# Substitutions in a minibinder against a DUF2093 domain-containing protein

Target, a DUF2093 domain-containing protein: MNRFEGGGNRLAVIEYLDGDFRIVQTGSHVLCAVTGKTIPLDELRYWSVARQEAYVDAAASLEAERKAGDLPASVGL

Starting binder: SLKLKKNGYRLIIIRRKKKNGVSYDIILERLENGEYVIISTLYASFDDKTVSEEDKEGFKLMVSTLASFADEVIFINQ

Predicted structure:
Amino acid sequence: MNRFEGGGNRLAVIEYLDGDFRIVQTGSHVLCAVTGKTIPLDELRYWSVARQEAYVDAAASLEAERKAGDLPASVGL
Amino acid sequence: SLKLKKNGYRLIIIRRKKKNGVSYDIILERLENGEYVIISTLYASFDDKTVSEEDKEGFKLMVSTLASFADEVIFINQ
């Protein structure tokens, strides 16, 4: 447990919005829906509103699209 | 031989200025029954103080990949 934040290892609850996000319940991080990696809230840059998911980087965002079937079959990552 | 064909996709990128950075709506549409329908919207948000060159390169690669199969790419700067 992170001593500086009593809930420092707690997942935040986030509502993802068009161009922004809202903290529903405070916490230190969210998890990337593709990789399972921890994303500190101050590093949260990529998300999908429709899926209410966060992604650690652009590559994970793109992989999420591939897994969802949103890309043509010819697109590799 | 195999041919890469466009599948009736359109890519719309909306860049929005924010107080301390920029954000992007990355909207992927597909032509279905004569009409474009939105099939996905991704968001990216960058803070001017913390964005790295790696973040910029990754974003460019993602956009380039999506653009590679789009019939049309529309960029809107707001």
């Amino acid at each position: 447990m992170n001593r500086f934040e009593g809930g420092g290892n707690r997942l935040a609850v986030i509502e993802y919005l068009d161009g922004d996000f809202r903290i529903v319940q405070t916490g230190s991080h969210v998890l990337c829906a593709v990789t399972g990696k921890t994303i500190p809230l101050d590093e949260l840059r990529y998300w999908s509103v429709a899926r209410q998911e966060a992604y650690v980087d652009a590559a994970a965002s793109l992989e999420a699209e591939r897994k969802a079937g949103d890309l043509p079959a010819s697109v590799g990552l | 031989s195999l041919k890469l064909k466009k599948n009736g996709y359109r890519l719309i990128i909306i860049r929005r200025k924010k107080k301390n950075g920029v954000s992007y709506d990355i909207i992927l549409e597909r032509l279905e029954n004569g009409e474009y329908v939105i099939i996905s919207t991704l968001y990216a948000s960058f803070d001017d103080k913390t964005v790295s060159e790696e973040d910029k390169e990754g974003f460019k690669l993602m956009v380039s990949t999506l653009a590679s199969f789009a019939d049309e790419v529309i960029f809107i700067n707001q």

All structures and binding outcomes here were predicted by computer rather than measured.

## 1. A44→R + F69→R

This variant was predicted to bind far less tightly than the starting design. Binder A44, on strand 3, had rested against target Y46, and binder F69, on the helix, against target L71, P72 and V75. With the arginines, no reliable binding pose emerged. Long, charged side chains probably suited these nonpolar surfaces poorly, although the effects of the two substitutions could not be separated.

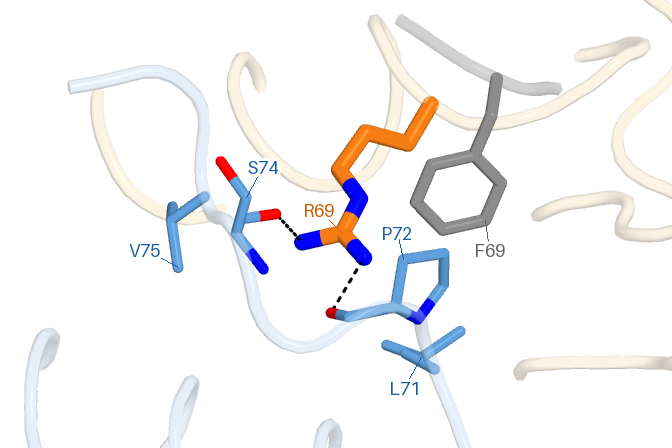
Binder F69→R beside target L71, P72, S74 and V75, with the old side chain gray, the new one orange and target residues blue. Each close-up shows one of several predicted models, with close polar atoms joined by dashes; the discussion ignores those that don't recur across predictions.

## 2. Y9→D

With Y9→D, binding was expected to fall sharply relative to the starting design. On binder strand 1, Y9 had hydrogen-bonded to the backbone of target D70 and leaned on target P72. The variant could not be placed on the target with confidence. Aspartate likely lacked the reach and nonpolar surface of tyrosine, and it would bring negative charge toward an acidic residue.

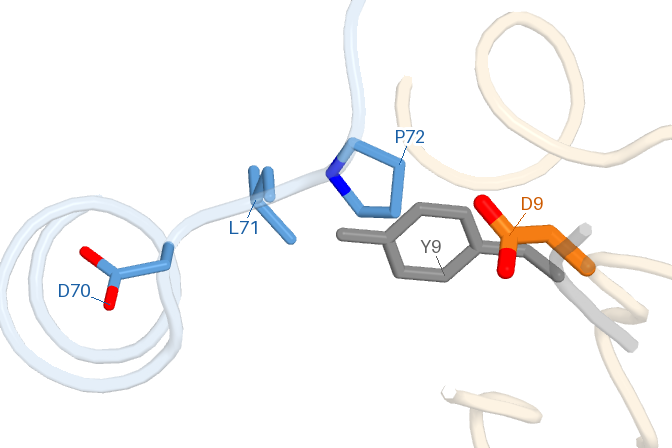
Binder Y9→D with target D70, L71 and P72.

## 3. K18→F

K18→F was likely detrimental to predicted binding. The lysine, on binder strand 1, had only grazed target G19, and phenylalanine made no lasting contact. Losing a positive charge near the acidic target D18 may have mattered, but the contacts alone did not explain the decline.

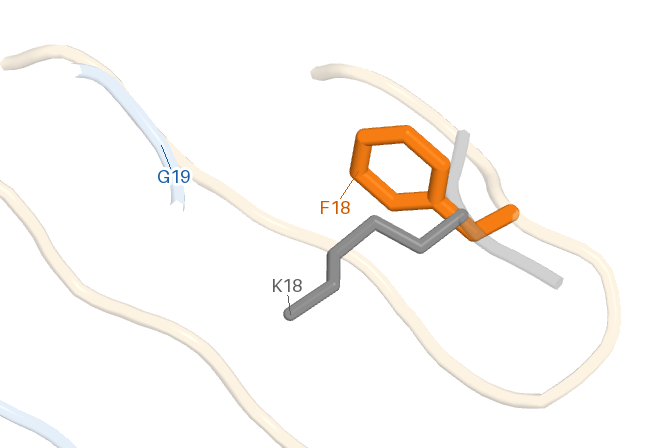
Binder K18→F with target G19.

## 4. L66→I

Within the binder helix, L66→I decreased the predicted affinity. Both side chains lay against target L62, so no contact partner was lost. Isoleucine branches closer to the backbone than leucine, and that shape may have fitted this spot less well.

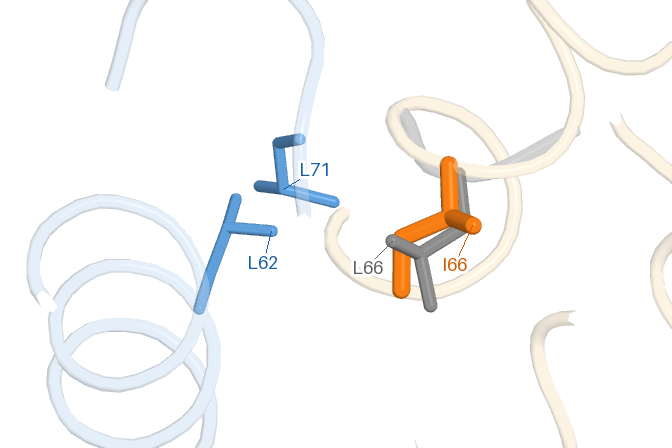
Binder L66→I with target L62 and L71.

## 5. Y43→R

Taken alone, Y43→R was predicted to bind much less tightly than the starting design. Binder Y43, on strand 3, had touched target D18, W47 and V49, hydrogen-bonded to D18, and paired its backbone with that of W47. The variant gave no dependable pose, leaving its contacts unknown. A charged group may have been unwelcome beside the nonpolar W47 and V49.

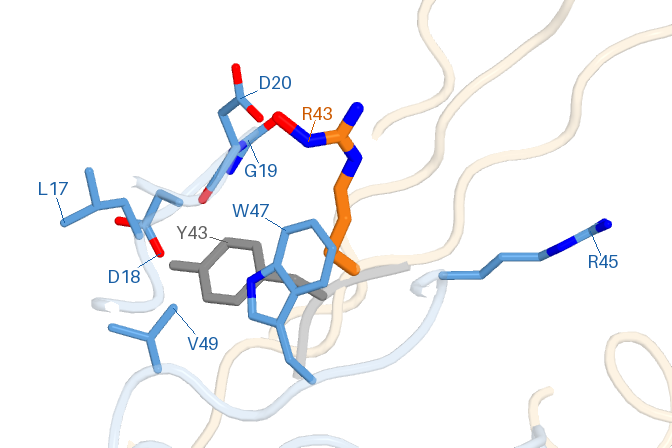
Binder Y43→R among target residues including D18, W47 and V49.

## 6. F59→W

Once F59→W was introduced, binding was expected to decrease greatly. At this position on the binder helix, either ring only brushed target Y46 and A58, but binder L42 lost its contact with target S61. The bulkier tryptophan may therefore have disturbed the surrounding packing.

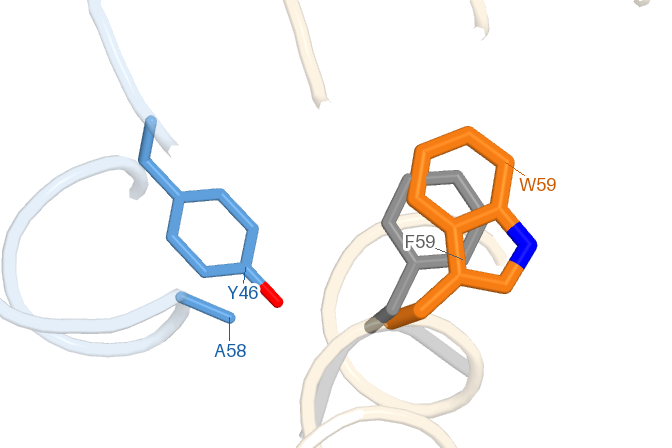
Binder F59→W with target Y46 and A58.

## 7. R30→G + D55→P

This pair was predicted to be detrimental to binding. On binder strand 2, glycine gave up the faint contact of R30 with target G69. On the helix, proline still touched target R45 and gained a backbone hydrogen bond to target Y46, but the salt bridge from D55 to R45 disappeared. Binder F46 also lost contact with target Y46. The missing charge pair was a plausible cause, although glycine can weaken a strand and proline can distort a helix.

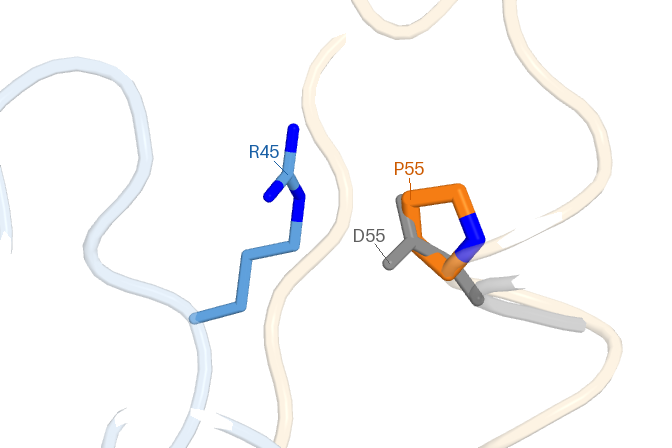
Binder D55→P with target R45.

## 8. L4→N

L4→N left the predicted affinity essentially unaltered. Neither residue at this binder loop position made steady contact with the target, which probably explained why a polar side chain could replace a hydrophobic one. The starting design remained the best design so far.

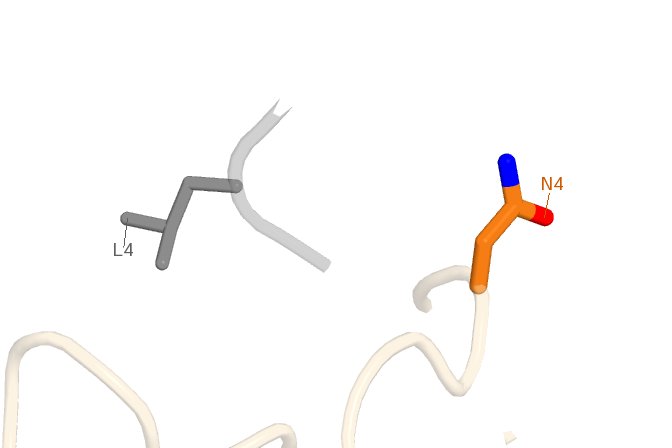
Binder L4→N, with the old binder laid onto the new pose and no target residue near enough to draw.

## 9. T65→I

The T65→I variant was predicted to bind more tightly than the starting design. Both residues sat on the binder helix against target L62. Isoleucine keeps the branched shape of threonine but replaces its hydroxyl with a larger hydrocarbon group, which likely made a better partner for leucine. The substitution was carried forward.

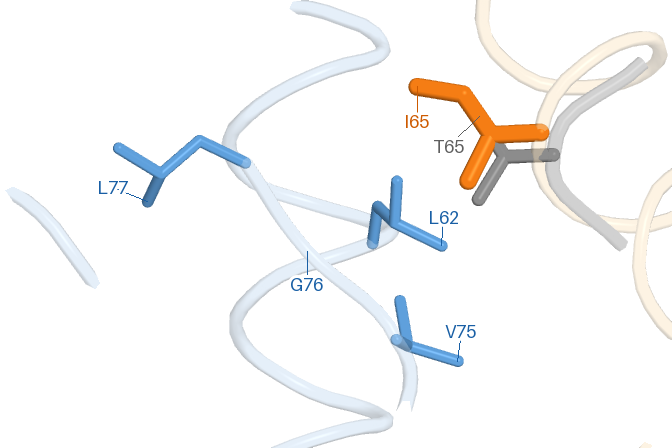
Binder T65→I with target L62, V75, G76 and L77.

## 10. S40→G

With S40→G, binding was expected to drop far below that of the best design so far. Binder S40, on strand 3, had hydrogen-bonded to target E65 and nestled against target D70, whereas glycine scarcely reached either. Removing the hydroxyl probably cost an important polar interaction, and the added flexibility may have loosened the strand.

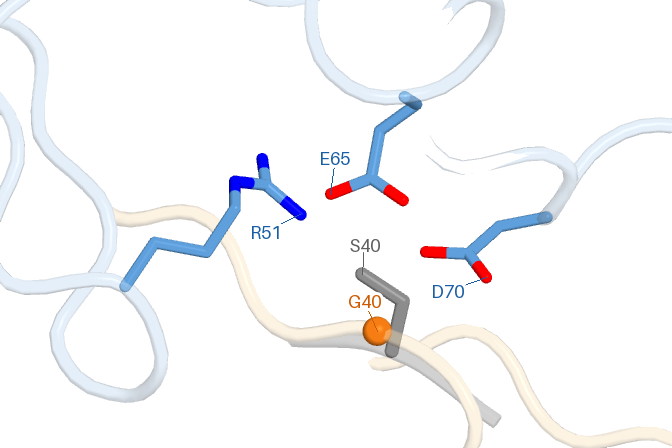
Binder S40→G with target R51, E65 and D70.

## 11. L42→M

Relative to the best design so far, L42→M was predicted to benefit binding. On binder strand 3, leucine had contacted S61 and E65 of the target helix, and methionine retained only E65. Elsewhere, binder Y43 lost its hydrogen bond to target D18, and binder D25 came close to that like-charged residue. These changes did not explain the gain, though the flexible methionine may have settled more comfortably against the helix. It was kept alongside T65→I.

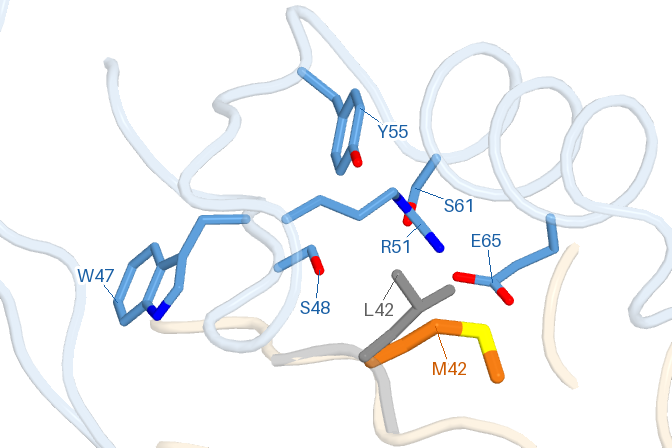
Binder L42→M among target residues including W47, S61 and E65.

## 12. D55→E

Within the binder helix, D55→E lowered the computed affinity. Glutamate preserved both the contact and the salt bridge with target R45, but a backbone hydrogen bond from binder T50 to R45 was lost. Binder F59 gained contact with target Y46, and binder D25 no longer sat close to target D18, yet these changes did not compensate. Side-chain length thus seemed to matter here, even with the charge conserved.

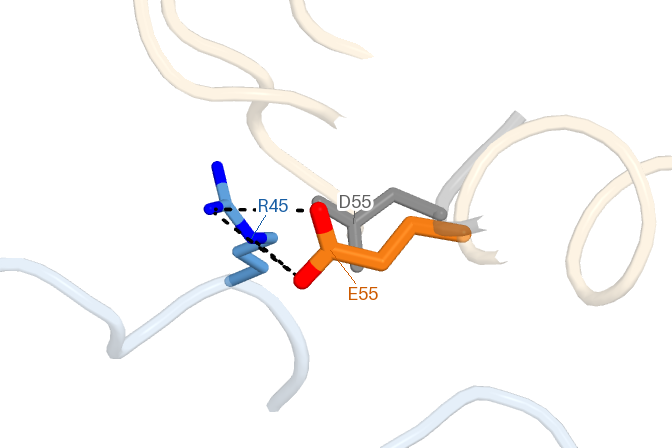
Binder D55→E with target R45.

## 13. S23→L

Taken alone, S23→L was predicted to bind about as tightly as the best design so far. Serine, on binder strand 2, had just skimmed target G19, while leucine lay against target G19 and W47. Binder Y43 also regained its hydrogen bond to target D18. The added contacts brought no clear advantage, and the substitution was not kept.

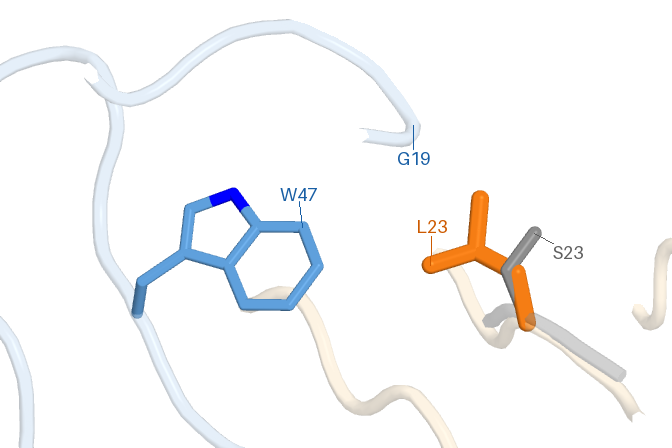
Binder S23→L with target G19 and W47.

## 14. Y43→R

When Y43→R was made in the binder carrying M42 and I65, binding was expected to decrease steeply. This time contacts could be read: arginine still touched target D18, W47 and V49, kept the backbone hydrogen bond with W47, and added a salt bridge to D18. The close approach of binder D25 to target D18 also ended. These favorable-looking contacts did not account for the result. One possibility was that stripping water from arginine beside a nonpolar surface cost more than the salt bridge repaid.

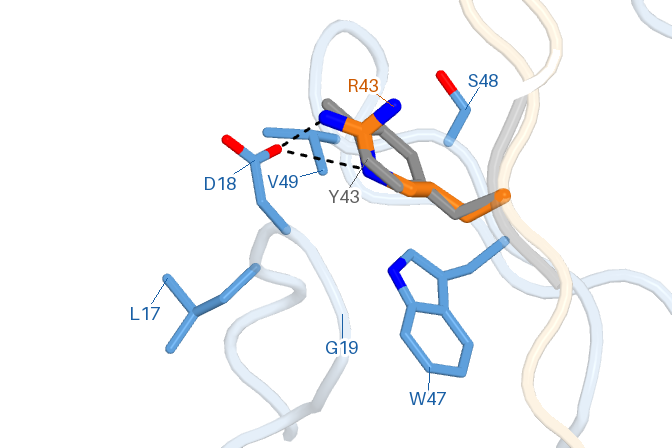
Binder Y43→R with target L17, D18, G19, W47, S48 and V49.

## 15. Y43→V

Y43→V was likely neutral for predicted binding. Valine kept the backbone hydrogen bond and side-chain contact with target W47 but no longer reached target D18 or V49, while binder D25 came to rest against D18. The aromatic ring therefore appeared dispensable, provided an uncharged residue suited to a strand took its place. Tyrosine stayed in the best design so far.

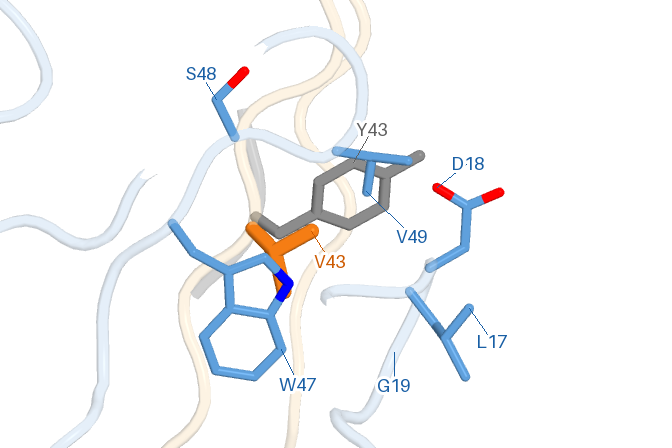
Binder Y43→V among target residues including D18, W47 and V49.

## 16. D25→N + F59→Q

Together, these substitutions greatly decreased the predicted affinity. On binder strand 2, asparagine removed the like-charge pairing with target D18 and made only slight contact with it. On the helix, glutamine stayed at the fringe of target Y46 and A58, as phenylalanine had. Given the earlier result with tryptophan, F59 may have supported the binder's own packing, but neither substitution was tested alone.

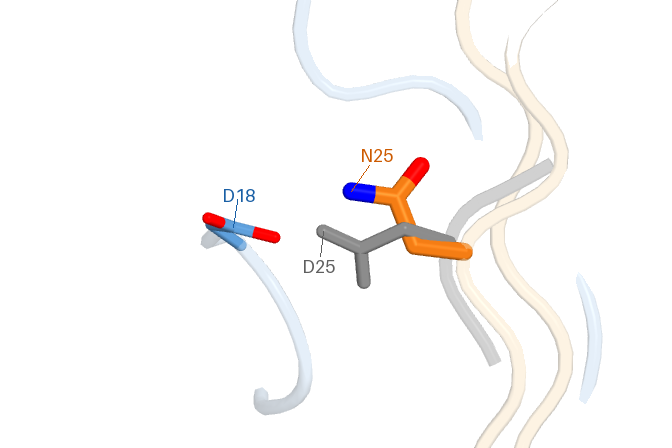
Binder D25→N with target D18.

## 17. L28→I + T41→I

This variant was predicted to bind more tightly than the best design so far. On binder strand 2, L28 had lightly touched target D70 and L71, whereas I28 settled against target E65. Binder position 41, on strand 3, had no steady target contact before or after. Binder M42 gained contact with target S61, and binder F59 with target Y46. Isoleucine favors strands and may have steadied the sheet, though neither substitution could be credited separately. Both were kept.

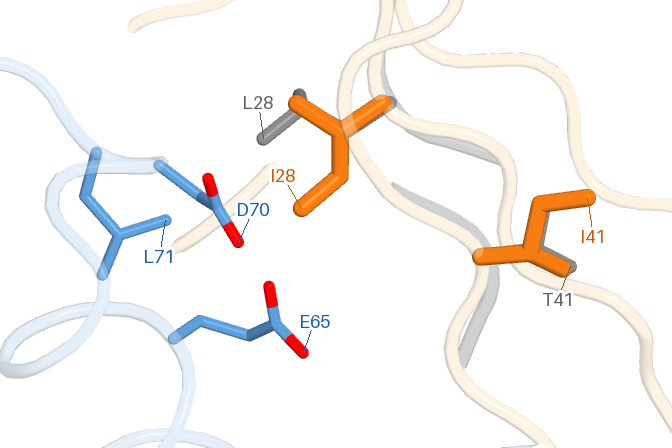
Binder L28→I + T41→I with target E65, D70 and L71.

## The best design and what the target favored

The best design overall carried L28→I + T41→I + L42→M + T65→I. It was predicted to bind far better than the starting design, and its interface was modelled with confidence.

Final binder: SLKLKKNGYRLIIIRRKKKNGVSYDIIIERLENGEYVIISIMYASFDDKTVSEEDKEGFKLMVSILASFADEVIFINQ

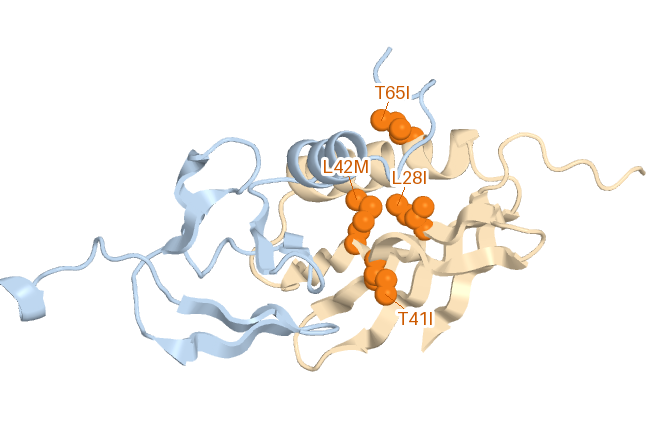
The final complex, with the target pale blue, the binder pale orange and side chains that differ from the start as orange spheres.

The predictions favored a binder that laid strand 3 along the target, with the backbones of binder Y43 and S45 bonded to those of target W47 and R45. On that strand, they preferred a hydrogen-bonding serine at position 40 and methionine at 42, both facing target E65. Binder position 43 accepted tyrosine or valine, while binder A44 and F46 covered target Y46. Isoleucines at binder positions 28 and 41 were favored as a pair.

Nonpolar side chains carried the neighboring surface. Binder M62, I65 and L66 met target L62, and the rings of binder Y9 and F69 met target L71 and P72. Shape appeared to count, since isoleucine was preferred over threonine at 65 but not over leucine at 66. Binder position 59 did best with phenylalanine, and position 55 with a short aspartate opposite target R45.

The predictions argued against putting charge on the nonpolar patches, especially arginine at binder position 43 or aspartate at 9. They also disfavored removing the side chain at 40, enlarging the ring at 59, and placing phenylalanine at 18, where lysine hydrogen-bonded to the backbone of target G19 in the final design. An added contact or salt bridge was not enough on its own to improve predicted binding.